Researcher: The target is a bacterial YdhG-like domain-containing protein: MTPFQHKAVADRFESYPPHVKPRMLALRELVLRTAAETPGAGEVEETLKWGEPAYVTRNKAGSTVRMDWKAKSPSTYALYFNCQTSLVGSFRKMFPHDFQFEGNRALVFQLDKNLPKDSVAFCVAASLTYHVKRSNAARSAA

The starting design is a 77-residue minibinder: SEEEEFERLKKKFKKLLKEIGELIAKKDGKKEAEKYKKFMRKEFKQVLKENEGELEFIIEEMYDPLDALKAKLKELQ

In silico complex, binder last:
Amino acid sequence: MTPFQHKAVADRFESYPPHVKPRMLALRELVLRTAAETPGAGEVEETLKWGEPAYVTRNKAGSTVRMDWKAKSPSTYALYFNCQTSLVGSFRKMFPHDFQFEGNRALVFQLDKNLPKDSVAFCVAASLTYHVKRSNAARSAA
Amino acid sequence: SEEEEFERLKKKFKKLLKEIGELIAKKDGKKEAEKYKKFMRKEFKQVLKENEGELEFIIEEMYDPLDALKAKLKELQ
């Protein structure tokens, strides 16, 4: 298990119910592994945003990925993507059967089913490199 | 312009937070409403701090919380 660098994030994962925590930790490891294996993403910071674990590219190459489990939807957990990007719309077309979707912002997973790891990794990598063109332009302007 | 879009999103954030705060105050009391508003304002300040000088990224970071605030408002109504 990858060590936590930020106590607040570790505390959020610890706060999940015992039957939820392993699923959230597995999703965390998948996101972290994908980030490390995605060339354009660069360094990815793990933090909290709006109370949710969040994965932010330090070089601004990507769009933030967030995850959480909410007590009001106890049988599911989710990855969140920026709702103003084309990401979730594209994922819905590419992976119509791999997971459920919520609006333009979420991939939704059932706690009692295994993650479709390859499809999730693709979606995470796409988010973490979403702004490669914009990031390059910002670097050039400096 | 990015400045106009940022001001529009900021105004929307403040409006939604006020409406939600009023509903939380009715349901759970003023203390809970102020706790929620304080938390959300702190998160907004963090987005500004982390993306200082880069309005494009601030604007992008604001859409998800605005959508979450809209959903929260609907839930409370």

How does it sit?

Modeller: Its second and third helices face the target. Binder Phe13, Phe39, Met40, Glu43, Val47 and Pro65 gather around the target's loop residue Trp50, while acidic side chains meet target lysines and arginines. All structures and binding outcomes here are computed predictions, not measurements.

Researcher: What does the binder mutation p.Val47Ile do in helix 2?

Modeller: Predicted affinity falls. Valine rests against target Trp50; with the slightly larger isoleucine, the binder cannot be placed reliably, so contacts offer no explanation.

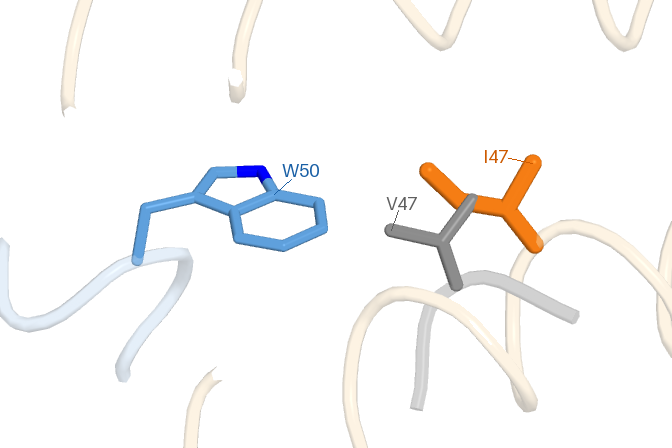
p.Val47Ile beside target Trp50, with the old side chain gray, the new one orange and the target blue. These views use one predicted model apiece and draw its polar contacts as dashes; some don't hold up in repeat predictions, and the text doesn't count them.

Researcher: And p.Glu43Val/p.Glu60Gln, in helices 2 and 3?

Modeller: The modelled interaction gets much weaker, with no dependable pose. Glu43 had hydrogen-bonded to target Trp50's backbone, and Glu60 to target Ser63 and His131. Valine's side chain cannot hydrogen-bond and glutamine lacks the charge, so either could be responsible.

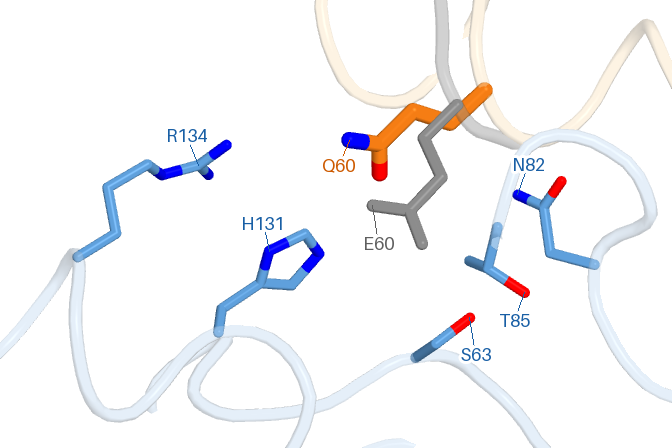
p.Glu60Gln near target Ser63, Asn82 and His131.

Researcher: What about p.Asn51Lys/p.Phe57Glu, in the same helices?

Modeller: It is far inferior by the score, and its placement is uncertain. Both original residues touch target Lys60, Asn51 by a hydrogen bond and Phe57 by packing. The new lysine may repel it, and glutamate offers no ring to lie against.

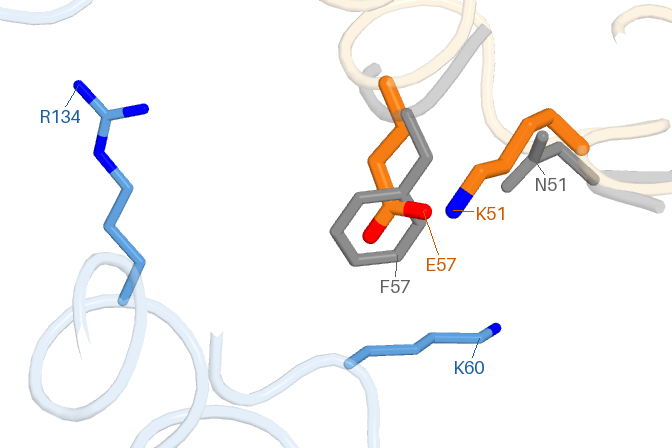
p.Asn51Lys/p.Phe57Glu with target Lys60 and Arg134.

Researcher: How does p.Pro65Met fare in helix 3?

Modeller: Predicted affinity rises sharply, making this the running best. Like proline, methionine contacts target Trp50, but it probably suits the helix better and can mould to the ring. Binder Asp64 gains a hydrogen bond to target Asn82, and Asp67 reaches target Arg66 and Arg105, although Phe13 leaves Trp50.

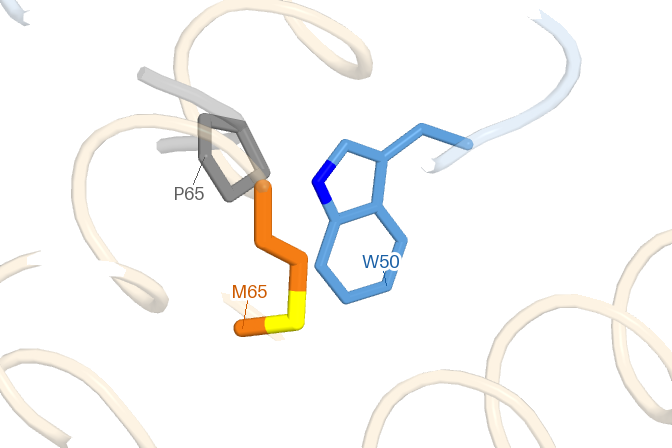
p.Pro65Met beside target Trp50.

Researcher: And p.Ser1Asn/p.Asn51His, at the N-terminus and in helix 2?

Modeller: Predicted affinity holds about level, so neither is kept. Position 1 makes no lasting contact either way, and histidine preserves the hydrogen bond to target Lys60 while adding packing.

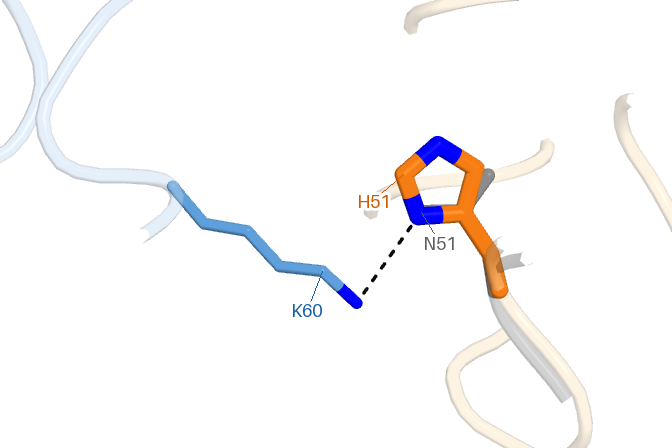
p.Asn51His beside target Lys60.

Researcher: What follows from p.Met65Tyr?

Modeller: The modelled interaction gets weaker, and methionine stays. Tyrosine still meets target Trp50, but binder Asp64 stops packing against target Asn82. A rigid ring may fit less comfortably than a flexible chain.

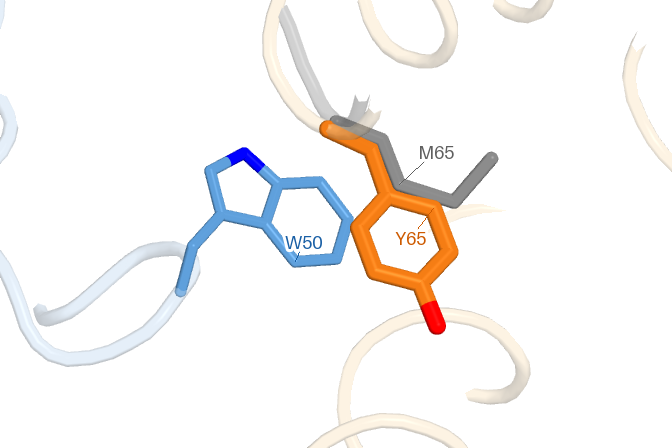
p.Met65Tyr beside target Trp50.

Researcher: How about p.Val47Ile/p.Glu75Asn, in helices 2 and 3?

Modeller: The pair is superior by the score and joins Met65 in the running best. Isoleucine keeps valine's contact with target Trp50, while Asn75 lies against target Lys72, replacing a backbone hydrogen bond. Binder Glu61 gains a salt bridge to target Lys49. Isoleucine alone hurt the starting design, so the gain could reflect Asn75, isoleucine's new surroundings, or both.

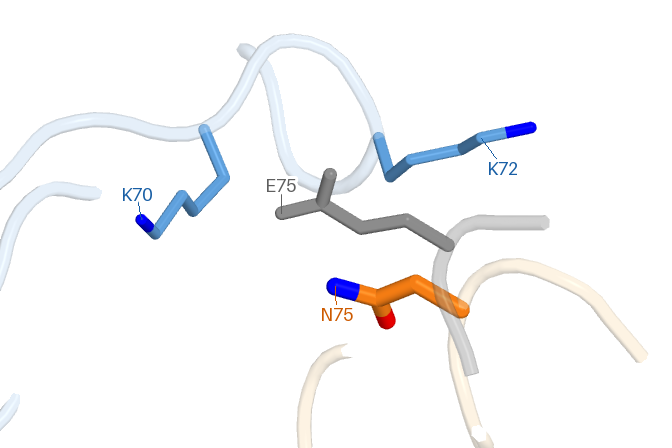
p.Glu75Asn near target Lys70 and Lys72.

Researcher: What does p.Glu43Val/p.Ala68Asp do in those helices?

Modeller: Predicted affinity falls steeply, and no trustworthy pose emerges. Both original residues touch target Trp50. Valine forfeits Glu43's hydrogen bond, and aspartate would put charge beside the ring; either might explain it.

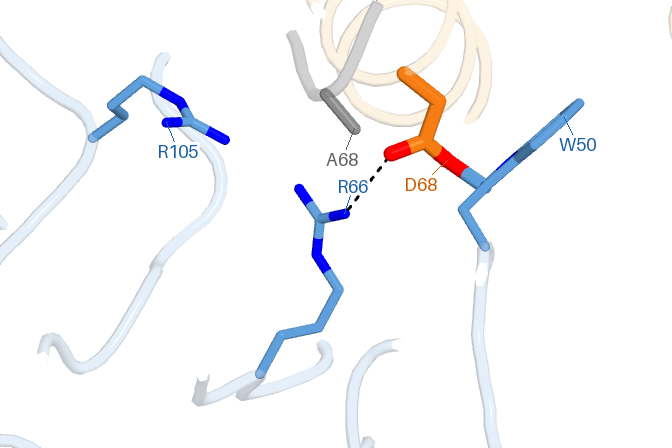
p.Ala68Asp near target Trp50, Arg66 and Arg105.

Researcher: And p.Tyr63Trp, in helix 3?

Modeller: The modelled interaction is essentially unchanged, so tyrosine stays. Either aromatic side chain lies against target Gln84, and the larger one adds no contact.

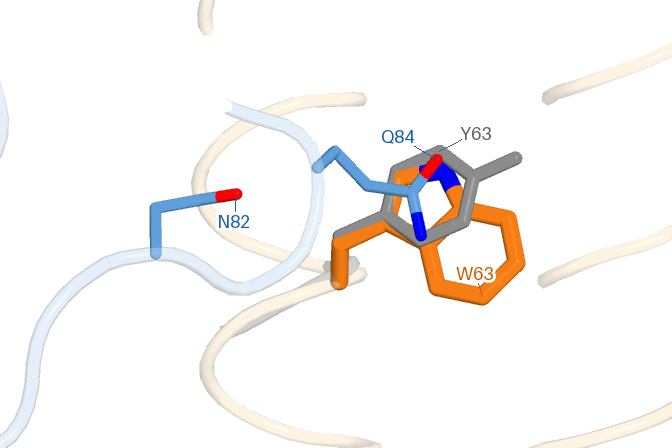
p.Tyr63Trp beside target Asn82 and Gln84.

Researcher: What of p.Glu50Phe/p.Glu54Asn, in helix 2 and the following loop?

Modeller: This step is far inferior by the score. The glutamates form salt bridges with target Lys49 and Lys60 respectively, and neither replacement holds a contact. Lost charge pairing is the likely cause, though the two effects cannot be separated.

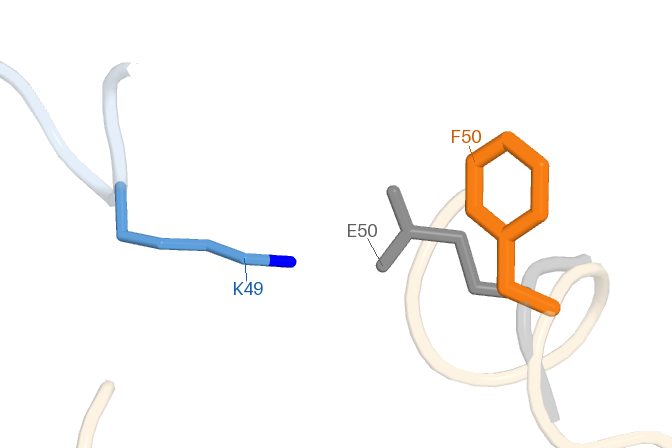
p.Glu50Phe near target Lys49.

Researcher: How does p.Asp67Asn do in helix 3?

Modeller: Predicted affinity falls. Aspartate forms salt bridges with target Arg66 and Arg105 and touches Cys83; asparagine merely rests against Arg105. Their shapes are similar, which points to the charge.

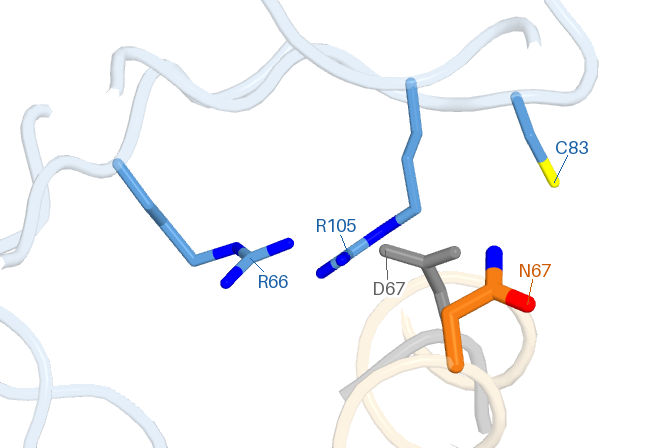
p.Asp67Asn with target Arg66, Cys83 and Arg105.

Researcher: And p.Tyr63Ser?

Modeller: The modelled interaction gets much weaker. Serine still touches target Gln84 and adds a hydrogen bond to Asn82, but binder Phe39 loses its packing and Glu43 its hydrogen bond with target Trp50. Since tryptophan is tolerated, a large ring here may help seat the whole binder.

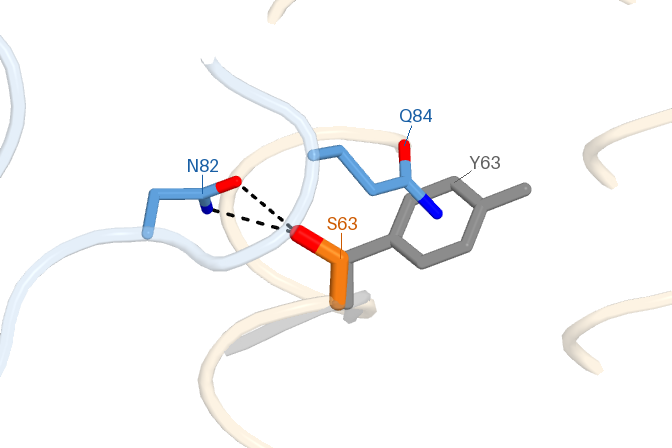
p.Tyr63Ser beside target Asn82 and Gln84.

Researcher: What happens with p.Glu60Asn/p.Ala71Trp, both in helix 3?

Modeller: There is a large fall in predicted affinity. Asn60 keeps the backbone hydrogen bond to target Asn82 but loses Ser63 and His131, perhaps for lack of reach. Ala71 only grazes target Arg105, whereas tryptophan meets target Lys70 and Glu102, yet those added contacts do not rescue the pair.

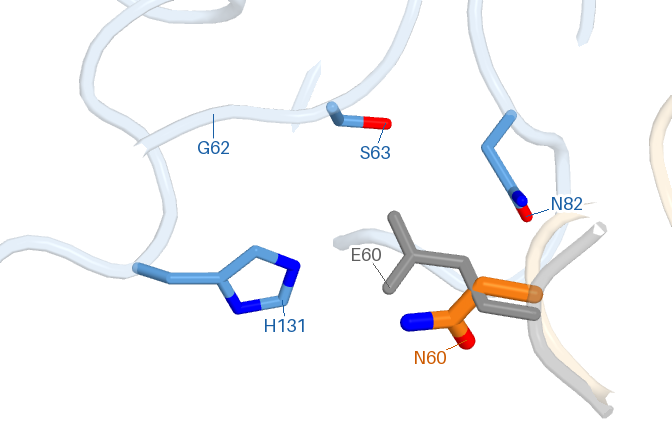
p.Glu60Asn near target Ser63, Asn82 and His131.

Researcher: And p.Phe39Leu/p.Ala68Met, in helices 2 and 3?

Modeller: By the score, it is far inferior. Leucine loses phenylalanine's contact with target Trp50, while methionine maintains alanine's. The missing ring, crowding at position 68, or both could account for it.

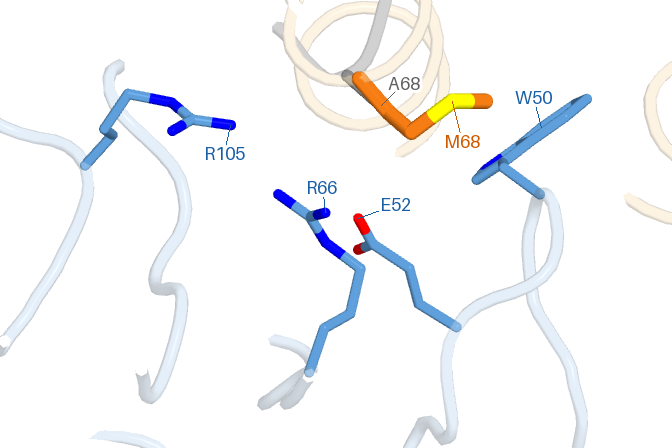
p.Ala68Met among target Trp50, Glu52, Arg66 and Arg105.

Researcher: What about p.Glu50Asp?

Modeller: Predicted affinity hardly moves, and glutamate stays. The shorter acid retains the salt bridge to target Lys49 and adds a backbone hydrogen bond to target Lys60, suggesting that charge matters more than length here.

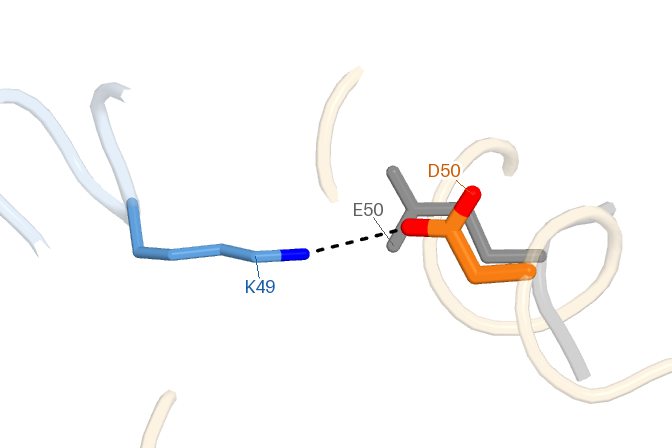
p.Glu50Asp beside target Lys49.

Researcher: How does p.Glu60Asn/p.Asp67Gln compare?

Modeller: The modelled interaction is far weaker than in the running best. Position 60 loses its hydrogen bonds to target Ser63 and His131, and position 67 its salt bridges to target Arg66 and Arg105. Both losses may contribute.

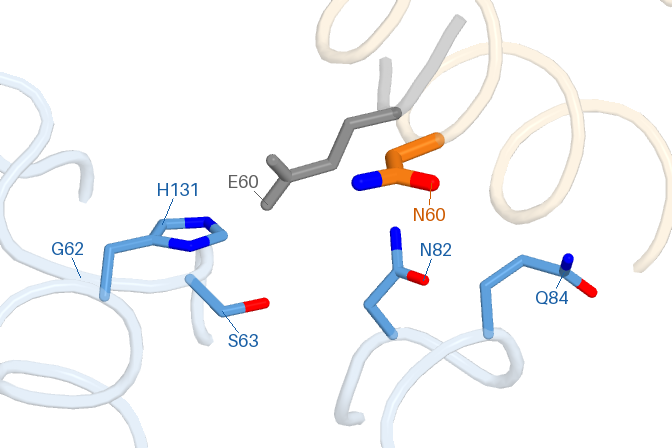
p.Glu60Asn with target Ser63, Asn82, Gln84 and His131.

Researcher: And p.Glu60Tyr/p.Tyr63Gln?

Modeller: Predicted affinity falls a long way. Tyr60 keeps the bonds to target Ser63 and Asn82 but lies against His131 without hydrogen-bonding to it. Gln63 still touches target Gln84. Losing either the acid at 60 or the ring at 63 could be costly.

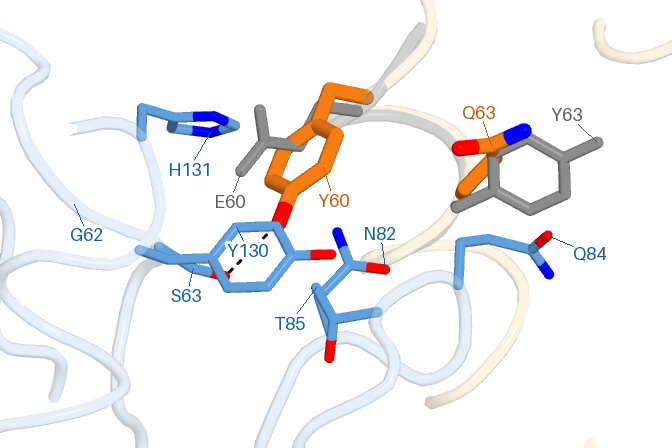
p.Glu60Tyr/p.Tyr63Gln near target Ser63, Asn82, Gln84 and His131.

Researcher: What does p.Glu60Ser/p.Glu61Asp do in helix 3?

Modeller: It is inferior by the score. Ser60 adds a hydrogen bond to target Asn82 but gives up Ser63 and His131. Asp61 loses the salt bridge to target Lys49, and binder Glu54 loses its own to target Lys60. Both replacements may be too short.

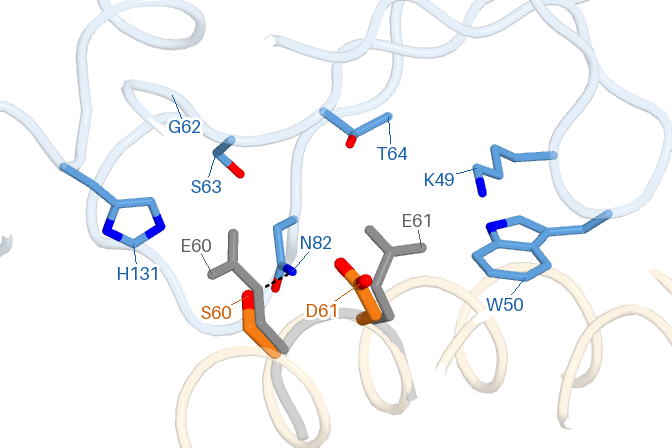
p.Glu60Ser/p.Glu61Asp near target Lys49, Trp50, Ser63, Asn82 and His131.

Researcher: Which design comes out best overall?

Modeller: The one carrying p.Val47Ile/p.Pro65Met/p.Glu75Asn, with a confidently modelled interface and predicted affinity far above the start: SEEEEFERLKKKFKKLLKEIGELIAKKDGKKEAEKYKKFMRKEFKQILKENEGELEFIIEEMYDMLDALKAKLKNLQ

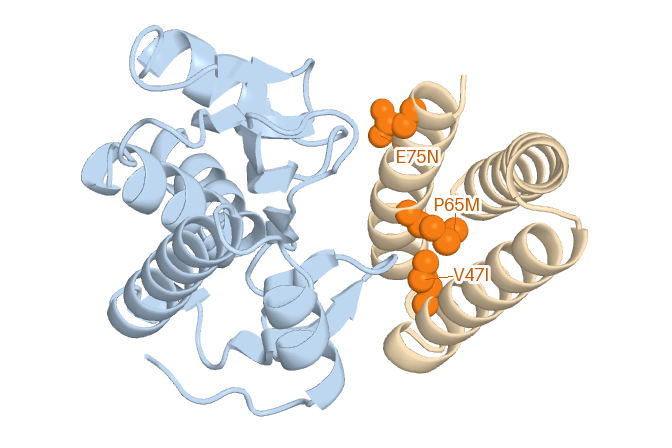
The final complex, with the target pale blue, the binder pale orange and the side chains from p.Val47Ile/p.Pro65Met/p.Glu75Asn as orange spheres.

Researcher: So what does this target want from a binder?

Modeller: The predictions favor a snug, mostly nonpolar cradle for target Trp50, built from binder Phe39, Ile47, Met65 and Ala68, with Glu43 hydrogen-bonding to that tryptophan's backbone. Methionine at 65 is the clearest single gain, outdoing both proline and tyrosine.

Around the cradle, they favor acids facing the target's positive charges: binder Glu50 or Asp50 and Glu61 for Lys49, Glu54 for Lys60, Asp64 for Arg66, and Asp67 for Arg66 and Arg105. They also favor an aromatic at binder position 63 against target Gln84, and glutamate at 60 reaching target Ser63 and His131.

Avoid neutralizing Asp67 or shrinking Tyr63 to serine. Every step replacing binder Glu43, Glu60 or Ala68 also lowers predicted affinity, though always alongside another mutation, so the case for keeping each is less direct.